Our target is a protein from Bacillales that contains a putative sugar diacid recognition domain. The site of interest spans strands, helices and loops, mixing hydrophobic side chains with polar groups.

The target sequence: MHITEELAYPIIEKLKTIVHYNINIMNESGVIVASTDSTRINQVHEGALYVLKQKSSLIIFENDLDKYHGSKEGINLPIEFMGEIIGVVGVTGSPWNWISL

The starting binder, a nanobody: EVQLVESGGGLVQPGGSLRLSCAASGYTFSNYAFGWYRQAPGKGREFVAAITNVDSTAYADSVKGRFTISRDNSKNTVYLQMNSLRAEDTAVYYCAALDLRNVSNNYWGQGTQVTVSS

A model of the two together, with the target as the first chain:
């Protein structure tokens, strides 16, 4: 299963109603295939590579940006389909309010 | 089920120091990011500091240079070293944990009171 633009943009549209930050969708190779910031499309997001490998979310702070090229401050979450991780969704912005109240 | 227990709060004079501890029990510590939050009377809960499972850290601007978050995975404990304390640091301090393998799972401790007063 591959994340394509046709699958990714509906996800972005739903998330935009919930969060007020830029949203990126990365495929199984860590490449941004859809974004609320069109300048980032087709770039590799190294934070997504961590998520795909470790099968775990990654919180990126400002002082981590040199570790994860192509990333910005935010949180990156695995996208699962039928028990498989098929891609990554990234929300750009200050991550510290993501620990729920 | 995860339980978080804060300790180390108390009464301290301005300019003093305290170290808060957050002991996590019941399972594997390494999959979690942790945060410290605080709530003063009549105010909303505010972010203080966070530490990820890979030891990346972030701080609120109001505490940068004075507070240090750390974790000791061998003791399943998160710490907040608070130096140069000010009256405005008076609050209940809460530890929070976020399960990085399932971000809908998050947990809060009961809080520990910190009072900075002459």
């Amino acid at each position: 299963m591959h994340i394509t633009e046709e699958l990714a943009y509906p996800i972005i549209e739903k998330l935009k109603t919930i969060v007020h930050y830029n949203i990126n969708i990365m495929n199984e190779s860590g490449v941004i295939v859809a974004s609320t910031d069109s300048t980032r499309i087709n770039q590799v997001h190294e934070g997504a590579l961590y998520v795909l490998k470790q099968k775990s979310s990654l919180i990126i702070f400002e002082n981590d940006l040199d570790k994860y090229h192509g990333s910005k401050e935010g949180i990156n979450l695995p996208i699962e389909f039928m028990g498989e991780i098929i891609g990554v969704v990234g929300v750009t912005g200050s991550p510290w309010n993501w620990i729920s109240l | 089920e995860v339980q978080l227990v804060e300790s180390g709060g108390g009464l301290v004079q301005p300019g003093g120091s305290l170290r808060l501890s957050c002991a996590a029990s019941g399972y594997t510590f390494s999959n979690y990011a942790f945060g410290w939050y605080r709530q003063a009377p009549g105010k909303g809960r505010e972010f203080v500091a966070a530490i990820t499972n890979v030891d990346s850290t972030a701080y609120a601007d109001s505490v940068k240079g004075r507070f240090t978050i750390s974790r000791d995975n061998s003791k399943n404990t998160v710490y907040l070293q608070m130096n140069s304390l000010r009256a405005e640091d008076t609050a209940v301090y809460y530890c929070a944990a976020l399960d990085l393998r399932n971000v809908s799972n998050n947990y809060w401790g009961q809080g520990t009171q910190v009072t900075v007063s002459s």

Numbering runs sequentially along each chain, without an antibody scheme. Nothing here has been assayed; every structure and every effect on binding is a model's prediction.

At the outset, the binder's CDR2 lies against the target's Ile59 and Phe61, CDR3 reaches Ser57, Ile59, Leu77 and Ile99, and framework aromatics meet Trp96, Ile99 and Ser100. We compare each variant with the reference, the best design so far.

## Variant 1

We begin in CDR2 with V54L+S56E+T57V. The binder's Ser56 rests on target Phe61 and hydrogen-bonds to Asp64, while Val54 grazes Tyr50 and Thr57 grazes Phe61 and Asn63. Computed binding goes down sharply, and the binder cannot be reliably placed. One possible cause is repulsion between the new glutamate and Asp64.

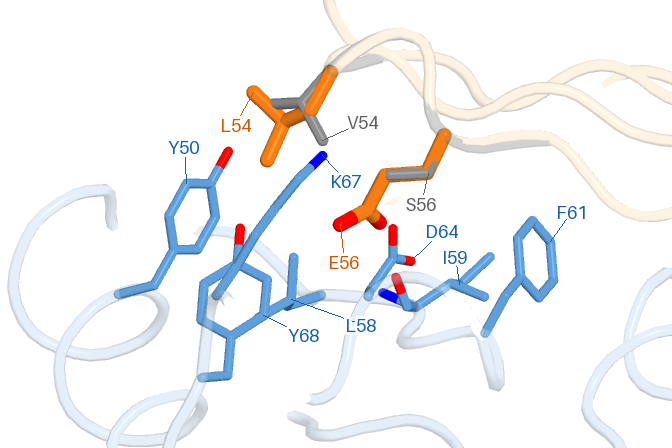
S56E and V54L are overlaid on the reference pose near Tyr50, Phe61 and Asp64, with old side chains gray, new ones orange and target residues blue. Dashes in these pictures mark polar contacts in a single prediction; some don't hold up in repeat predictions, and the text doesn't count them.

## Variant 2

S56N+R101T changes that same serine, along with CDR3's Arg101, which brushes target Gln54, Lys55 and Ser56. The pair comes out far behind in the prediction, with no dependable binding geometry. Asparagine is neutral, so if position 56 is responsible, size may matter beyond charge.

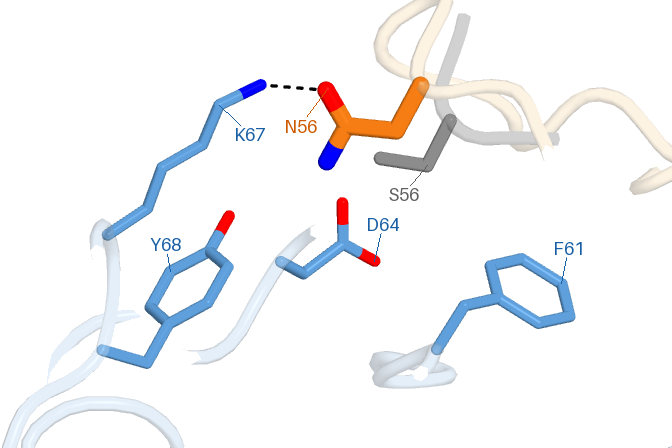
S56N is shown beside the target's Phe61 and Asp64.

## Variant 3

In F34M+T52V, the binder's Phe34 has no lasting target contact, whereas Thr52 sits against target Ile59 and Phe61. These swaps are predicted to diminish binding greatly, and no clear docking emerges. Valine is about threonine's size, so the missing hydroxyl may matter, or replacing Phe34 may disturb the nanobody's own core.

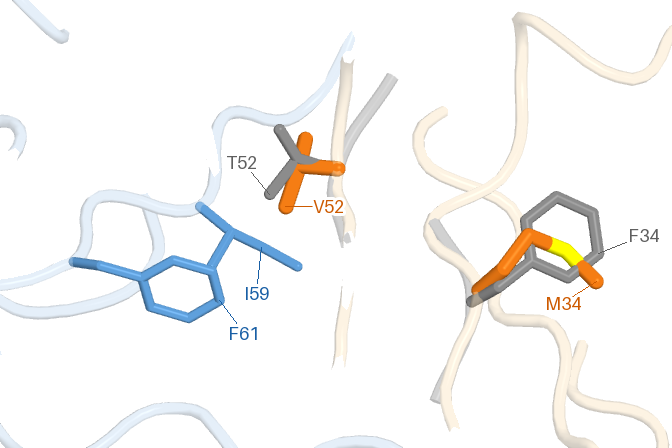
T52V and F34M are superimposed on the reference pose, with target Ile59 and Phe61.

## Variant 4

Next comes G35D+A50G+N106Y. Of these binder residues, only Ala50 reaches the target, lightly touching Phe61. The combination is predicted to be very damaging and leaves the binder's placement uncertain. The old contacts explain little, though burying an aspartate at position 35 could be costly.

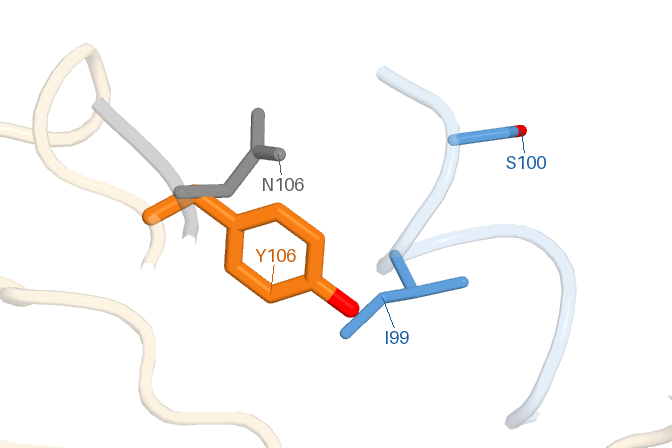
N106Y appears with the target's Ile99 and Ser100.

## Variant 5

V103I+N106L lies within CDR3, where Val103 leans on target Leu77 and Asn106 has no regular partner. The swaps are predicted to be tolerated, with binding about unchanged, and the reference stays. Ile103 keeps the Leu77 contact, as one might expect of a similar hydrophobic residue. Leu106 reaches target Ile99, so an added contact need not bring a net gain.

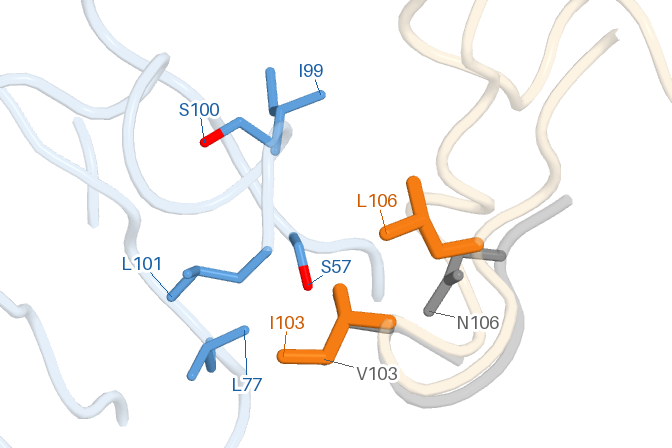
V103I and N106L are drawn with target residues including Leu77 and Ile99.

## Variant 6

Now consider V54T+S56T+L100V. The binder's Val54 skims Tyr50, and Ser56 engages Phe61 and Asp64. Its Leu100 hydrogen-bonds backbone to backbone with target Ser57 and nestles against Ser57 and Ile59. This variant is expected to be a much weaker binder, and its orientation is unresolved. Both Thr56 and Val100 branch close to the backbone, which might strain those hydrogen bonds.

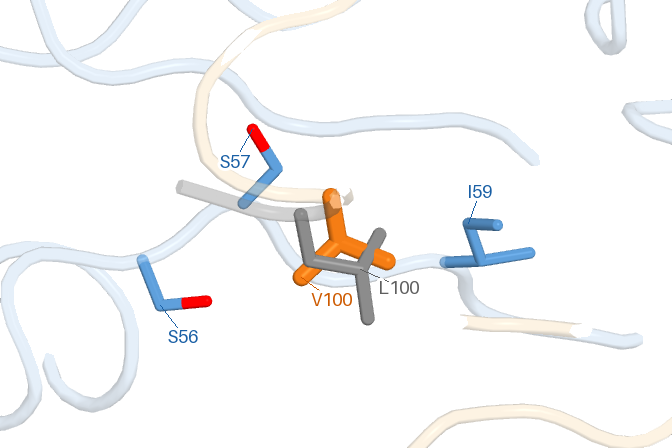
L100V is laid onto the reference pose beside target Ser56, Ser57 and Ile59.

## Variant 7

G35S+Y59F alters two binder residues, in CDR1 and CDR2, that make no consistent target contact. It comes out ahead in the prediction and becomes the reference. Ser35 now meets target Ile99, and the binder's Tyr37 gains contact with Ser100, while Phe59 remains uninvolved. Serine may fill space that glycine leaves empty, although the two swaps are not tested separately.

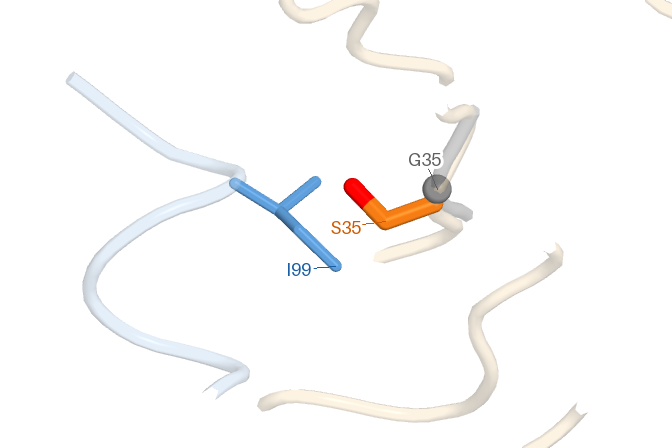
G35S is shown next to the target's Ile99.

## Variant 8

With those swaps carried forward, we add S56R+A58W. The binder's Ser56 still contacts Phe61 and Asp64, and Ala58 lies against target Phe61 and Trp96. Computed binding drops steeply, and no trustworthy complex results. Two bulky replacements for small residues could crowd the surface around Phe61.

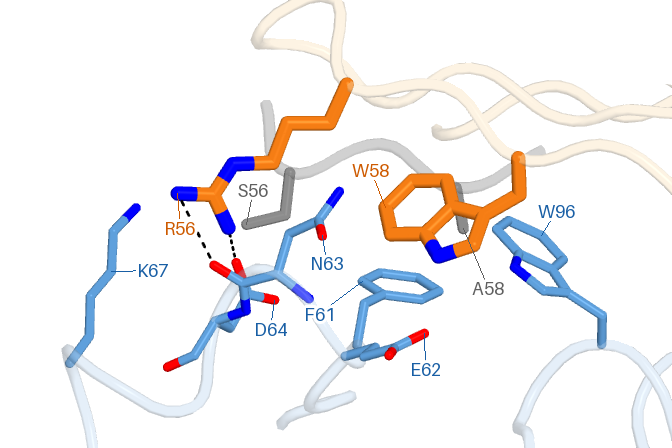
A58W and S56R appear among target Phe61, Asp64 and Trp96.

## Variant 9

T52F+L98P replaces the binder's Thr52, on target Ile59 and Phe61, and its Leu98, on Ile99. The prediction puts this variant far behind, without a settled arrangement. The ring may be too large for position 52, and proline could distort CDR3 while removing leucine's hydrophobic contact.

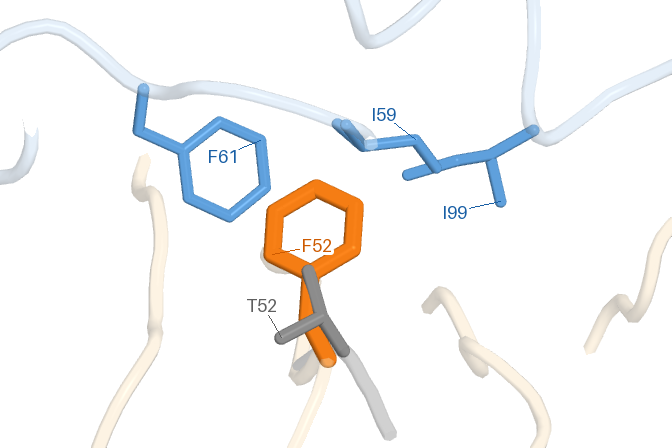
T52F is overlaid on the reference pose near target Ile59, Phe61 and Ile99.

## Variant 10

S35W+T57F+L100Y introduces an aromatic residue into each CDR. Beforehand, Ser35 touches target Ile99, Thr57 skims Phe61 and Asn63, and Leu100 contacts Ile59 while its backbone bonds to target Ser56 and Ser57. The swaps are predicted to diminish binding severely. The model finds no convincing fit, perhaps because at least one ring lacks room.

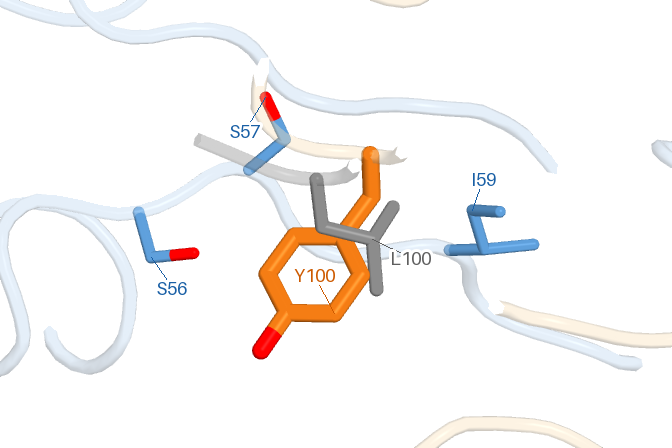
L100Y is drawn with the target's Ser56, Ser57 and Ile59.

## Variant 11

In A50P+T52V+R101G, the binder's Ala50 brushes Phe61 and Ile99, and Thr52 rests on Ile59 and Phe61. In this reference, Arg101 hydrogen-bonds to the backbone of target Gln54 and touches target Ser56. We expect a far weaker binder from the prediction, which offers no reliable placement. This second setback involving T52V casts suspicion on it, but proline and glycine could also alter the backbone.

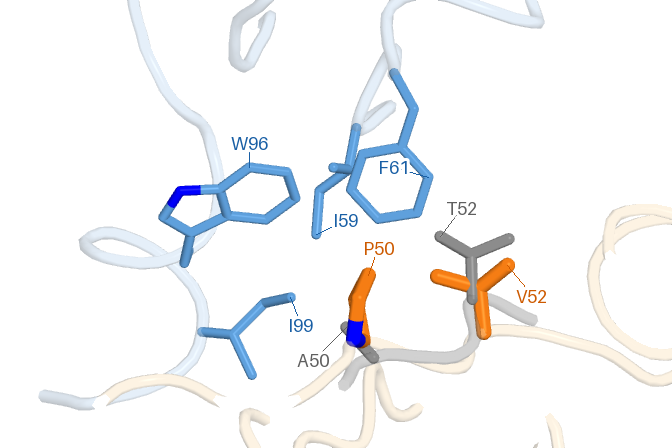
T52V and A50P are set onto the reference pose by target Ile59, Phe61 and Ile99.

## Variant 12

T52M+A58Y changes two binder residues that share target Phe61, with Thr52 also touching Ile59 and Ala58 also touching Trp96. The pair is predicted to be highly damaging, and the binding mode is left undefined. Again, CDR2 may sit too close to Phe61 to accept this much bulk.

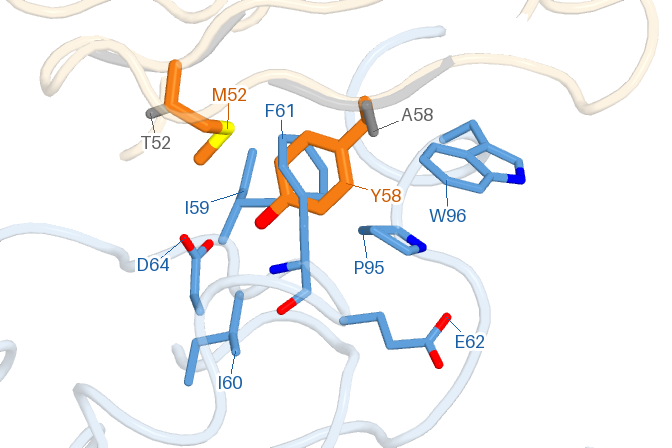
A58Y and T52M are superimposed on the reference pose near target Ile59, Phe61 and Trp96.

## Variant 13

Now take V54T+V103N+N106R. The binder's Val54 grazes Tyr50, Val103 leans on Leu77, and Asn106 here contacts target Leu101. Computed binding goes down. Thr54 still grazes Tyr50, but Asn103 loses Leu77. Arg106 lies against target Ile99 and Leu101 and hydrogen-bonds to the backbone of Ser100 and Leu101, while the binder's Ser35 loses Ile99 and Trp108 loses Ser100. The new hydrogen bonds apparently cannot repay the lost packing.

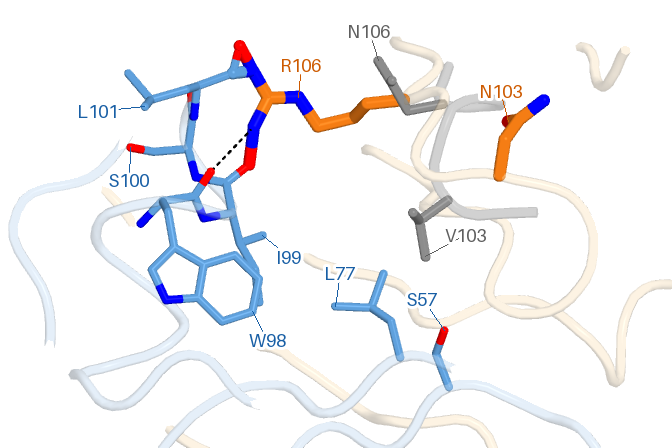
N106R and V103N appear with target Leu77, Ile99, Ser100 and Leu101.

## Variant 14

In S35F+A58K+F59Y, the binder's Ser35 starts on Ile99 and Ala58 on Phe61 and Trp96, while Phe59, which has no target partner, reverts to tyrosine. The set is predicted to boost binding and becomes the reference. Phe35 meets target Trp96, and the binder's Ala50 settles onto Phe61. Lys58 keeps alanine's contacts and adds a salt bridge to target Glu73. Its slender, flexible chain can plausibly run along the rings and deliver a charge beyond them, though either this or the new aromatic contact could drive the gain.

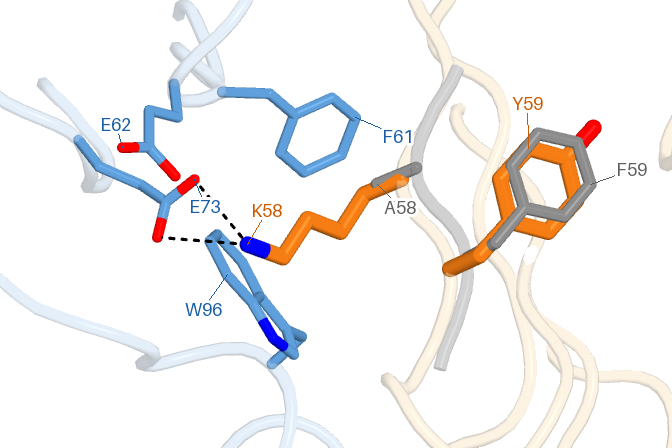
A58K and F59Y are shown with target Phe61, Glu73 and Trp96.

## Variant 15

From there we make N53L+K58S+L100F. The binder's Asn53 only brushes Tyr50, Lys58 has the contacts just described, and Leu100 holds target Ser56, Ser57 and Ile59. The variant comes out well behind in the prediction, by a large margin, with no credible docking. Serine cannot form the salt bridge, and phenylalanine may fit poorly in leucine's place.

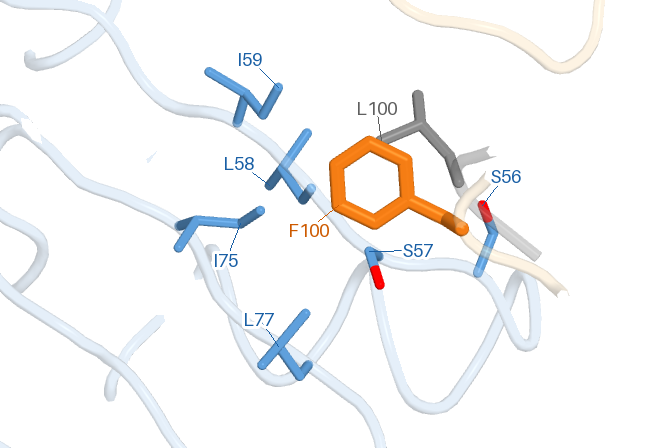
L100F is laid onto the reference pose among target Ser57, Ile59 and Leu77.

## Variant 16

F35I+V103A changes the binder's Phe35, on target Trp96, and Val103, on Leu77. Computed binding falls a long way. Ile35 only skims Trp96, and Ala103 scarcely reaches Ser57 and Leu77. Both remain hydrophobic, which suggests that size and shape also count at one or both positions.

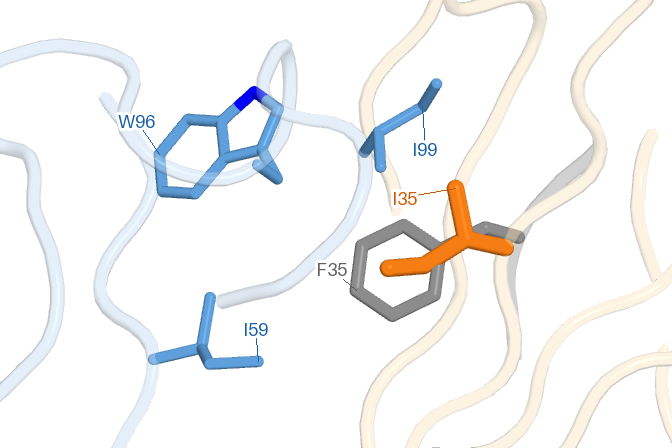
F35I is drawn with the target's Ile59, Trp96 and Ile99.

## What this target wants

The best design is variant 14, which differs from the start by G35F+A58K. It comes out far ahead of the start in the prediction, with moderate confidence in the modelled interface.

Its sequence: EVQLVESGGGLVQPGGSLRLSCAASGYTFSNYAFFWYRQAPGKGREFVAAITNVDSTKYADSVKGRFTISRDNSKNTVYLQMNSLRAEDTAVYYCAALDLRNVSNNYWGQGTQVTVSS

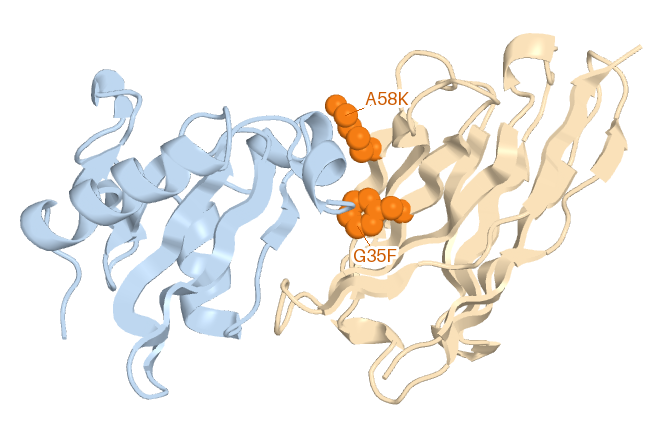
The final complex has the target in pale blue, the binder in pale orange and the side chains that differ from the start as orange spheres.

The predictions favor a binder that surrounds target Trp96 with aromatics: Phe35 and Phe47 against it, and Tyr37 hydrogen-bonded to its backbone. Around target Phe61, they favor compact residues at Ala50, Thr52 and Ser56, the last bonding to Asp64, with a flexible, positive Lys58 reaching Glu73. In CDR3, they favor Leu100, pairing its backbone with target Ser57 and covering Ile59, and valine or isoleucine at position 103 against Leu77. The framework's Arg45 and Trp108 add contacts with target Ser100.

They disfavor designs that replace the binder's Thr52, Ser56 or Leu100, put large rings at 58, place aspartate, tryptophan or isoleucine at 35, or make 103 smaller or polar. Because these swaps all come in combinations, each warning is an inference. Overall, the predictions favor snug hydrophobic contacts that leave the existing hydrogen bonds undisturbed.